Scientist: The target is uridylate kinase from an unclassified Methylobacterium: MTTILKIGGSLAADSDRRSALLADVAAGLHGRCVVVPGGGAYADAVRAAQIHEGFDDAEAHRRALAAMGRMAADFCSIEPRLARSPAPWAENIDTSWVWDPTNLQVGDPDIPETWDVTSDSLALWLALRMRAARCVLVKSADASSQEDADGLAQSGLMDAAFPAFAARYEGSIAIWGPTRNVTLRQRVVV

The starting antibody Fv, numbered sequentially along each chain, is: VH: EVQLQQSGPELVKPGASVKVSCKASGYTFTFRTMYWVKQSHGKSLEWIGYIIDFLAYASYNQKFKGKATLTVDKSSSTAFMHLNSLTSEDSAVYYCARGLTPYQRALAYWGQGTSVTVSS VL: DIVLTQSPASLAVSLGQRATISCKASQSLFKHGINRLNWYQQKPGQPPKLLIYAASHLQSAIPARFSGSGSGTDFTLNIHPVQEEDAATYYCQQSRSVRLTFGGGTKLEIK

Co-folded model of the target and the binder:
């Protein structure tokens, strides 16, 4: 069973928590994982460049995918037992990987090229593509146990498209905050 | 250049429904989020909701849940807002607007506005 | 919801002088390296017109006499020198969240 584990870029400010989580993945404590890196400071640089240079949102989205790829390289430097994969759906089911999504720059019919779709939504897209049993989003802020996916997008904890991708994905969704973990959705038993 | 053309003014009776259209044209027809905004006479602007046109996903201000329904027709590049069960409190100018980016959400492109007047 | 408080509610300024409009947010608007506060001008019968985005960035085709400043929770729109066509209502708007909120407006009149 595969877990998609998205590690938010803001966890760079909590480097101990991030390193421990990557080590846990490498040690198999969460089973087979595919780690989705947030763009972090690399994505922030794309936002700043967009203001100065004026390129459109499609170009910004493509640069943000490369920003996630840069963060994937950083994760593998932090935890050398993990390697990057551009196509974790084609990799050995027994092995955990860090996803490098840069090749999505060629486009995908199911992925809008806008800032409404960032690493949170891409984690769910990947979870759907891989038929993962679970998608976990690790955030630097706690989620309210009272909010659904739309409420989390409206509060800004998740990107604006997250609820649409959550509706397509059938596995479980959990949000791990610094002090509280929330189950947004349990997997529906067939 | 992005242009947003809204449907014309509506004068309706209480309890009726209206459907406001917003047709987008211009160079950038790529994926976008359309915002809808209400302005009552002499008052500030109030966000109604947004719709992500590629995903046909709409999200609403709680005040407008049940009142407004947002849809899109991608083939015609037209967004729609349906207002039901109209009362005098719904009399306002309604705008569609598009932002620069989702993180900036500075509304750079506005429709001309659609006046909805609810009177008996 | 993020509350935006504009002051003053109305302002009368002589031609050629400086108009200063304040917007105060109930929480910081800084997110992902950007202060997410925007300014609009609205004339009667017209939609709002974007003047300033990201607190201080001038929108295309807006005259340089408009400027924005501030960070966090405190923001300012300046118009100098004020011209007759600047008579309008000015709104601040936060875009830190998808739940957009607007200030109550400041009406600028030319003496």

Colleague: All structures and shifts in binding here are predictions, not measurements.

Scientist: Heavy-chain Tyr57 in CDR-H2 hydrogen-bonds to the target's Asp150 and rests against Pro163 and Ala164. With Tyr57 to Arg, is binding tightened or loosened?

Colleague: Greatly loosened, by the look of the prediction, with no reliable placement on the target. Arginine could pair with Asp150, but probably cannot replace the ring's flat packing surface.

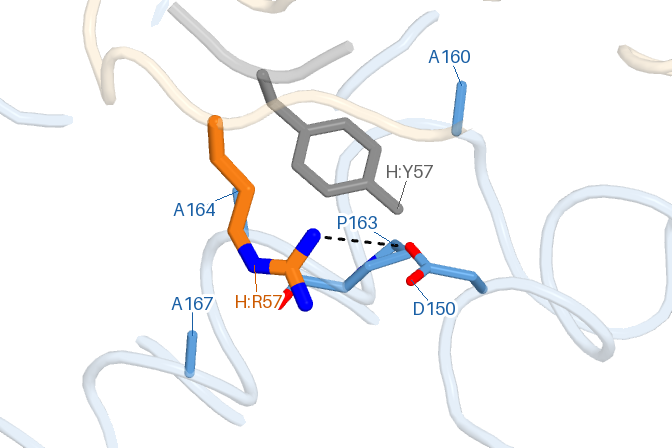
Heavy-chain Tyr57 to Arg, with the old side chain gray, the new one orange, and target residues including Asp150, Pro163 and Ala164 blue. Throughout, dashed lines are the polar contacts of just the one model drawn; the discussion ignores those that don't recur across predictions.

Scientist: Heavy-chain Tyr103 in CDR-H3 lies against the target's Trp115, and light-chain Ser97 grazes its Gln154. Would ordering Tyr103 to Arg with Ser97 to Gly give me a better binder?

Colleague: No, a much worse predicted binder, without a dependable pose. Arginine might be repelled by the target's Arg47, or glycine might loosen CDR-L3; their effects cannot be separated.

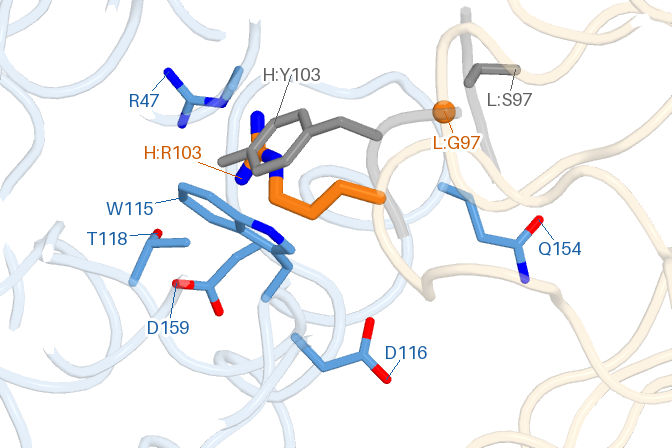
Heavy-chain Tyr103 to Arg and light-chain Ser97 to Gly, with target Arg47, Trp115 and Gln154.

Scientist: Light-chain Ala54 in CDR-L2 just brushes the target's Ile51. Does the Ala54 to Asp variant bind less or more avidly?

Colleague: Far less avidly, as modelled, and its position is uncertain. Putting a charge beside hydrophobic Ile51 probably costs hydration with nothing in return.

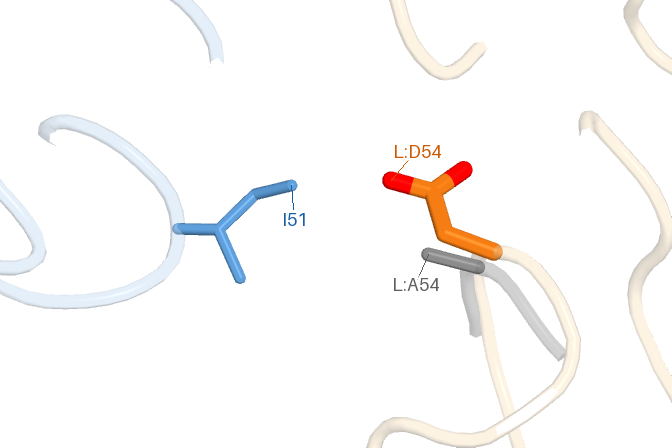
Light-chain Ala54 to Asp, with target Ile51.

Scientist: Heavy-chain Tyr50 hydrogen-bonds to the backbone of the target's Ala160. Is Tyr50 to Lys likely to gain or lose affinity?

Colleague: It is predicted to lose a great deal, and no convincing complex emerges. A flexible, charged chain may fill the ring's space poorly.

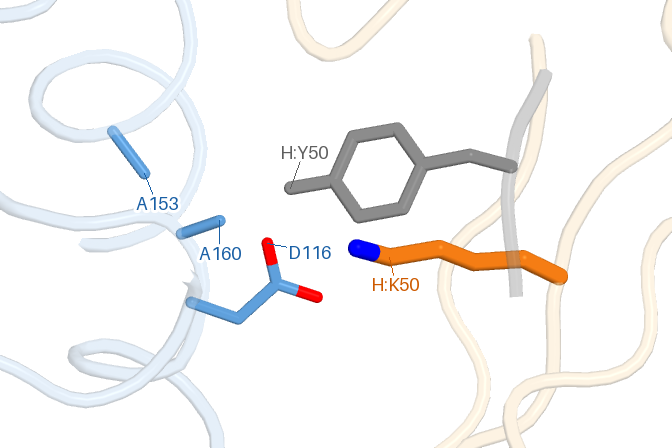
Heavy-chain Tyr50 to Lys, with target Asp116, Ala153 and Ala160.

Scientist: Heavy-chain Ser59 hydrogen-bonds to the target's Asp150 and Gln154. Does Ser59 to Tyr tighten or loosen binding?

Colleague: It loosens predicted binding severely, leaving the pose unresolved. Tyrosine's hydroxyl sits much farther out, so the ring probably crowds a site that serine fits.

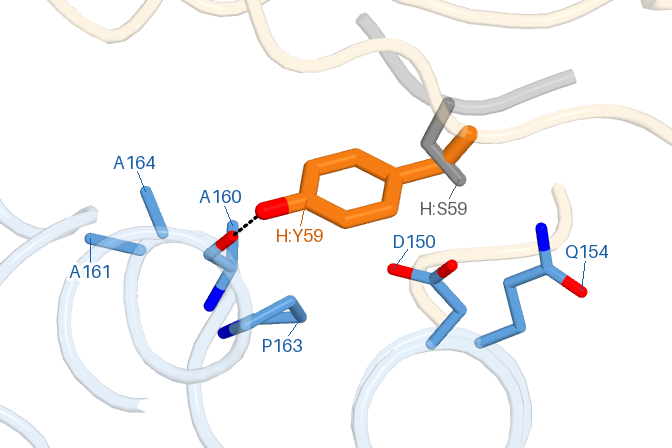
Heavy-chain Ser59 to Tyr, with target Asp150 and Gln154.

Scientist: Heavy-chain Ile52 nestles against the target's Ala160 and Ala161. Would Ile52 to Pro give me a better binder?

Colleague: No, a far worse one is expected, with no trustworthy docking. Proline may distort CDR-H2 as well as removing the branched surface that covers those alanines.

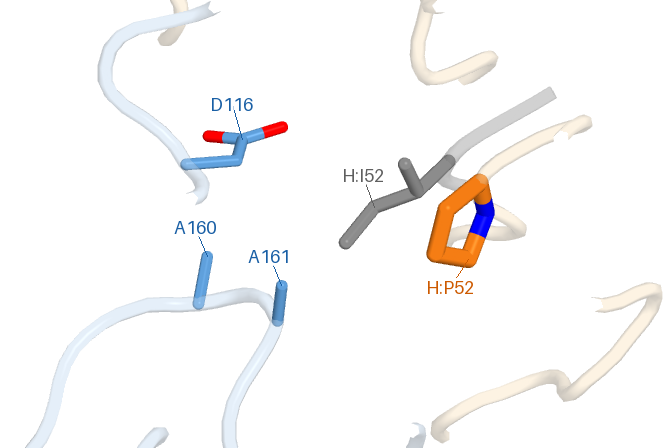
Heavy-chain Ile52 to Pro, with target Ala160 and Ala161.

Scientist: Heavy-chain Leu55 touches the target's Pro112, Ala161 and Ala164. Does the Leu55 to Thr variant bind less or more avidly?

Colleague: Much less avidly in the prediction, which cannot settle on a pose. Threonine is probably too short and polar for this hydrophobic patch.

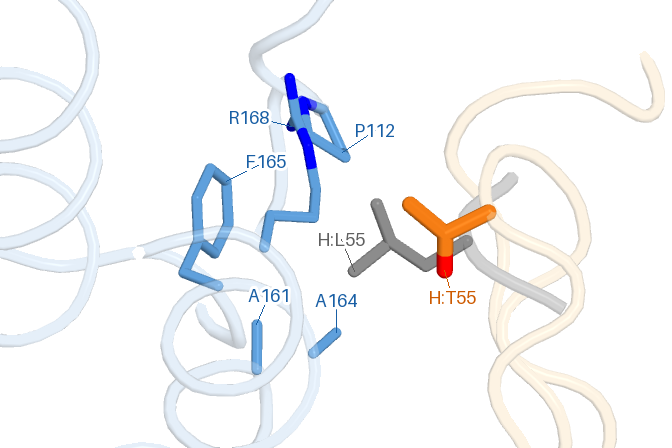
Heavy-chain Leu55 to Thr, with target Pro112, Ala161 and Ala164.

Scientist: Assess heavy-chain Tyr50 to Arg together with Ser59 to Gly. The old residues hydrogen-bond to the target's Ala160 backbone and to Asp150 and Gln154, respectively.

Colleague: A large loss of affinity is predicted, with the arrangement unclear. Arginine may share lysine's difficulty, and glycine has no hydroxyl. Either could be responsible.

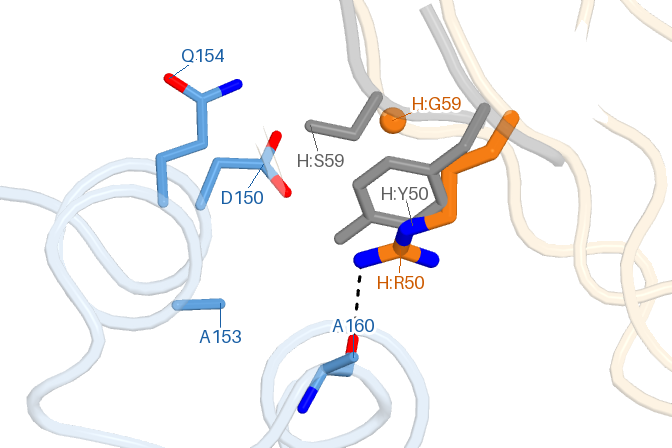
Heavy-chain Tyr50 to Arg and Ser59 to Gly, with target Asp150, Gln154 and Ala160.

Scientist: Heavy-chain Tyr50 to Phe removes the hydroxyl that reaches the target's Ala160 backbone. Tightened or loosened?

Colleague: Seemingly neither, as computed. Phenylalanine only skims Ala160. Given the lysine and arginine results, an uncharged ring appears to matter more than the hydrogen bond. The starting sequence remains the best design so far.

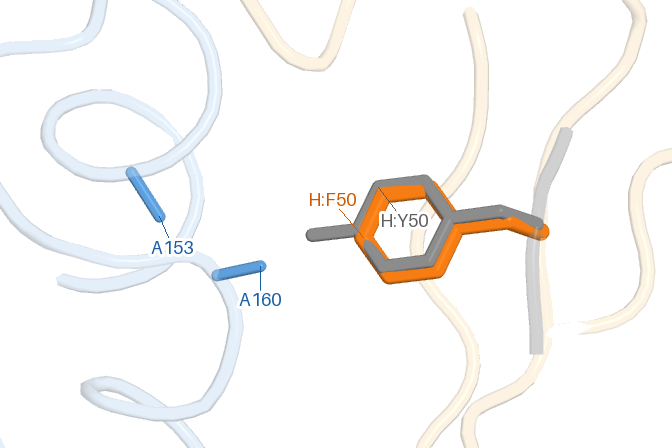
Heavy-chain Tyr50 to Phe, with target Ala153 and Ala160.

Scientist: Heavy-chain Ser59 bonds to the target's Asp150 and Gln154, while light-chain Arg36 sits near the target's like-charged Arg47. Would Ser59 to Asp with Arg36 to Leu be a better binder?

Colleague: No, it is predicted to be far worse, with no credible pose. Leucine should relieve one repulsion, but aspartate may create another with Asp150. Neither change is tested alone.

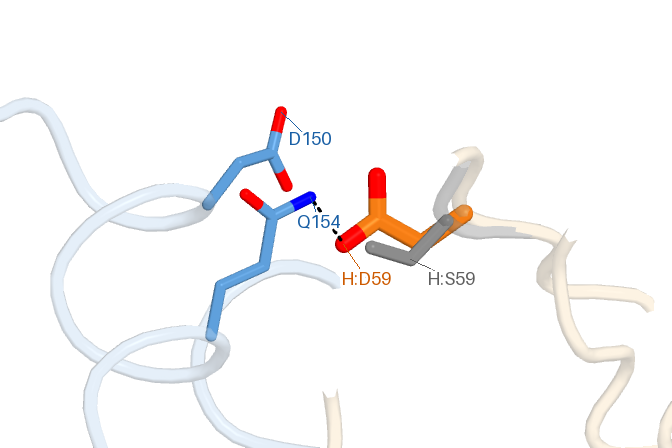
Heavy-chain Ser59 to Asp, with target Asp150 and Gln154.

Scientist: Back to heavy-chain Tyr57, which meets the target's Asp150, Pro163 and Ala164. Does Tyr57 to Ile bind less or more avidly?

Colleague: Far less avidly, the prediction says, and its placement is doubtful. Isoleucine is hydrophobic and arginine can donate hydrogen bonds, yet neither serves. The site probably favors tyrosine's combination of ring and hydroxyl.

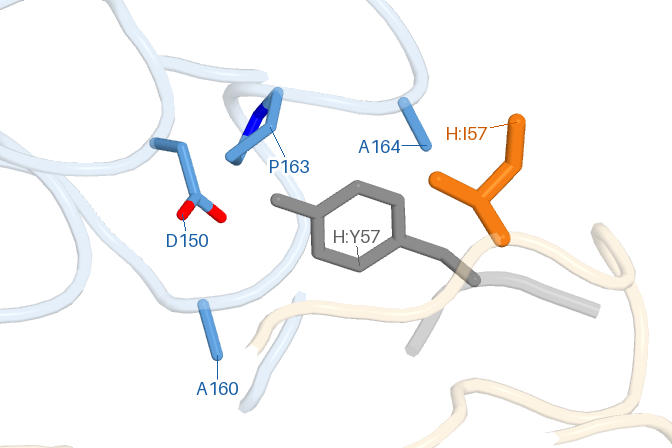
Heavy-chain Tyr57 to Ile, with target Asp150, Pro163 and Ala164.

Scientist: Heavy-chain Tyr103 contacts the target's Trp115, and light-chain Ile34 leans on its Arg47 and Ile51. Is Tyr103 to His with Ile34 to Met likely to gain or lose affinity?

Colleague: Likely neither; predicted affinity holds, and the pair is not kept. Methionine retains isoleucine's partners, while histidine leaves Trp115 and brushes Ile51. The Trp115 contact may be dispensable, though the changes could offset each other.

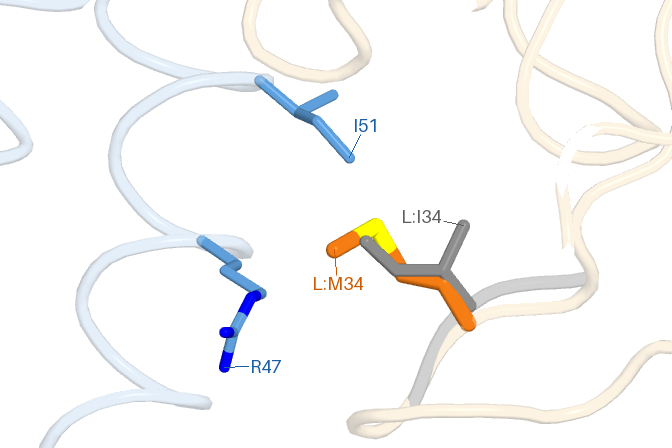
Light-chain Ile34 to Met, with target Arg47 and Ile51.

Scientist: Heavy-chain Phe54 rests on the target's Asp110 and Pro112, and Leu55 on Pro112, Ala161 and Ala164. With Phe54 to His and Leu55 to Phe, is binding tightened or loosened?

Colleague: Tightened, by the look of the prediction, so this becomes the best design so far. His54 stays on Pro112 and hydrogen-bonds to the target's Pro109 backbone. Phe55 covers Pro112, Ala164 and now Phe165. A polar ring may suit the loop, and a larger hydrophobe the patch, but neither earns the credit alone.

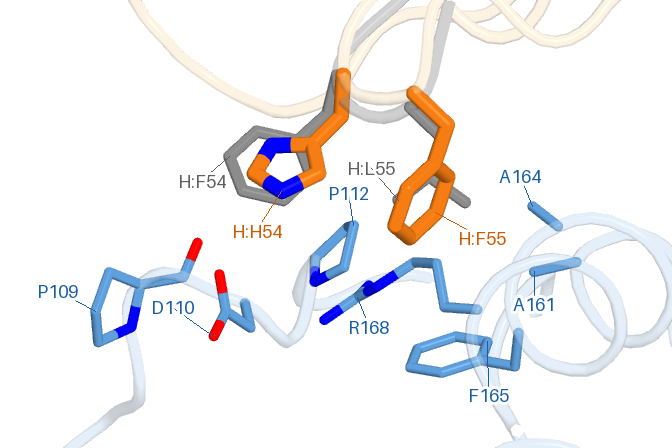
Heavy-chain Phe54 to His and Leu55 to Phe, with target Pro109, Pro112, Ala164 and Phe165.

Scientist: On that design, light-chain Ser97 hardly reaches the target's Gln154. Would Ser97 to Gln give me a better binder?

Colleague: No, an equivalent one in the prediction, so serine stays. Glutamine lies against the target's Ser155 and hydrogen-bonds to its backbone, and heavy-chain Trp47 now meets Gln154. These gains may only repay the cost of pinning down a flexible side chain.

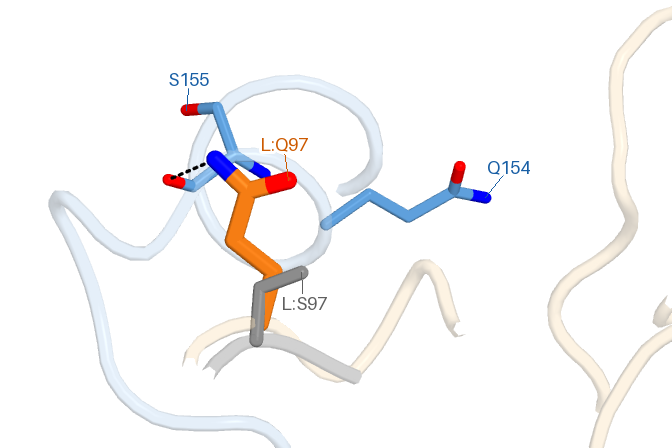
Light-chain Ser97 to Gln, with target Gln154 and Ser155.

Scientist: In the best design so far, heavy-chain Tyr103 sits against the target's Ile51. Does the Tyr103 to Asn variant bind less or more avidly?

Colleague: More avidly, as modelled, and the change is carried forward. Asparagine makes only glancing contact with the target's Arg47, Gln50, Asp57 and Trp115, so contacts do not explain the gain. A small, neutral side chain may fit these largely polar surroundings more easily.

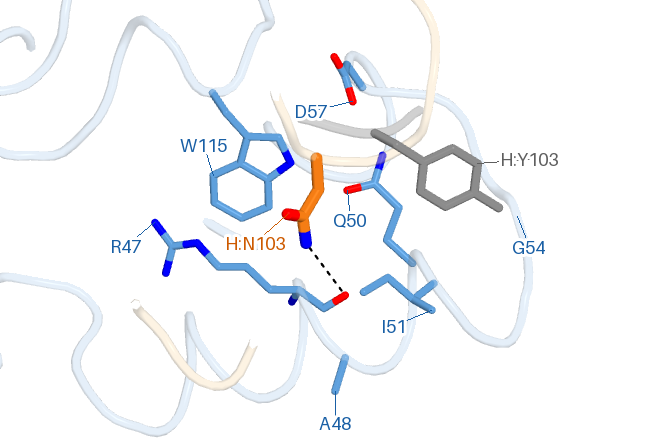
Heavy-chain Tyr103 to Asn, with target Arg47, Gln50, Ile51, Asp57 and Trp115.

Scientist: Heavy-chain Arg32 in CDR-H1 has no lasting contact with the target. Assess Arg32 to Tyr.

Colleague: It is predicted to lose much affinity, so arginine stays. Tyrosine finds no stable partner either. Heavy-chain Phe31 comes off the target's Pro112, although light-chain His32 gains a hydrogen bond to Arg47. The effect seems indirect, perhaps through loop shape.

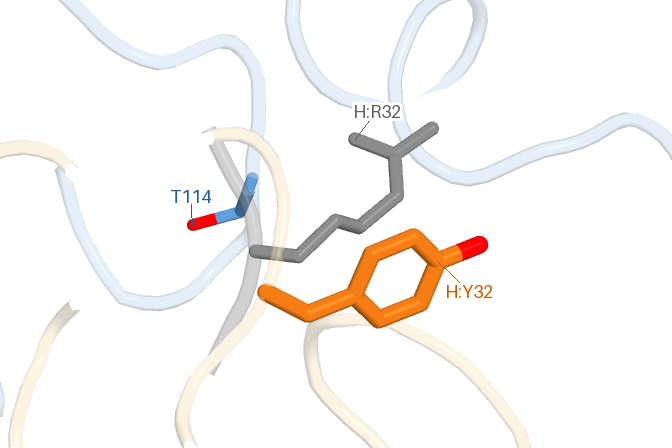
Heavy-chain Arg32 to Tyr, with target Thr114.

Scientist: With heavy-chain Asn103 in place, light-chain Ser97 hydrogen-bonds to the target's Gln154 backbone. Does Ser97 to Gln tighten or loosen binding now?

Colleague: Seemingly neither in the prediction, so serine is retained. Glutamine again touches the target's Ser155 and bonds to its backbone, and heavy-chain Pro102 picks up Ile51. Trading one backbone partner for another apparently gains nothing.

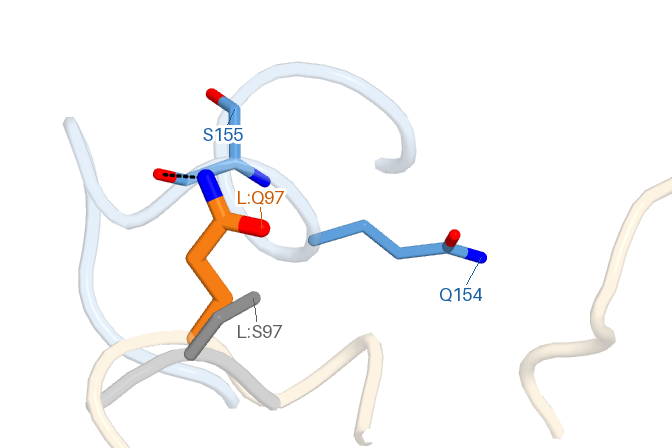
Light-chain Ser97 to Gln, with target Gln154 and Ser155.

Scientist: Which design is best overall?

Colleague: The one with heavy-chain Phe54 to His, Leu55 to Phe and Tyr103 to Asn, predicted to bind far better than the start, with a confidently modelled interface: VH: EVQLQQSGPELVKPGASVKVSCKASGYTFTFRTMYWVKQSHGKSLEWIGYIIDHFAYASYNQKFKGKATLTVDKSSSTAFMHLNSLTSEDSAVYYCARGLTPNQRALAYWGQGTSVTVSS VL: DIVLTQSPASLAVSLGQRATISCKASQSLFKHGINRLNWYQQKPGQPPKLLIYAASHLQSAIPARFSGSGSGTDFTLNIHPVQEEDAATYYCQQSRSVRLTFGGGTKLEIK

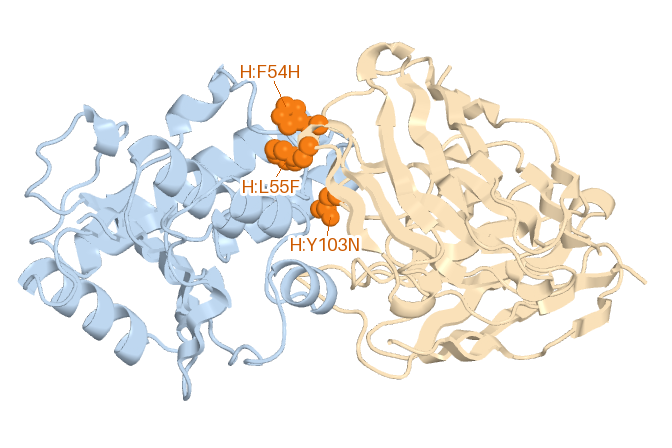
The final complex, with the target pale blue, the binder pale orange and the side chains that differ from the start as orange spheres.

Scientist: What does this target want from a binder?

Colleague: The predictions favor a close-fitting heavy-chain CDR-H2: an uncharged ring at 50, isoleucine at 52 against the target's Ala161, and histidine at 54 paired with a large hydrophobe at 55, spanning Pro109, Pro112, Ala164 and Phe165. Tyrosine at 57 and a small hydroxyl at 59 serve the target's Asp150 and Gln154. Heavy-chain 103 does best with small, neutral asparagine.

In the final model, heavy-chain Thr33 and Arg105 also engage the target's Asp116, light-chain Ile34 covers Arg47 and Ile51, and CDR-L3 holds Gln154, though these contacts are little tested.

The predictions argue against charge at heavy-chain 50 or light-chain 54. In the heavy chain, they also disfavor proline at 52, a short polar residue at 55, losing the ring at 57, bulk at 59, and tyrosine in place of Arg32, even though that arginine has no steady hold on the target.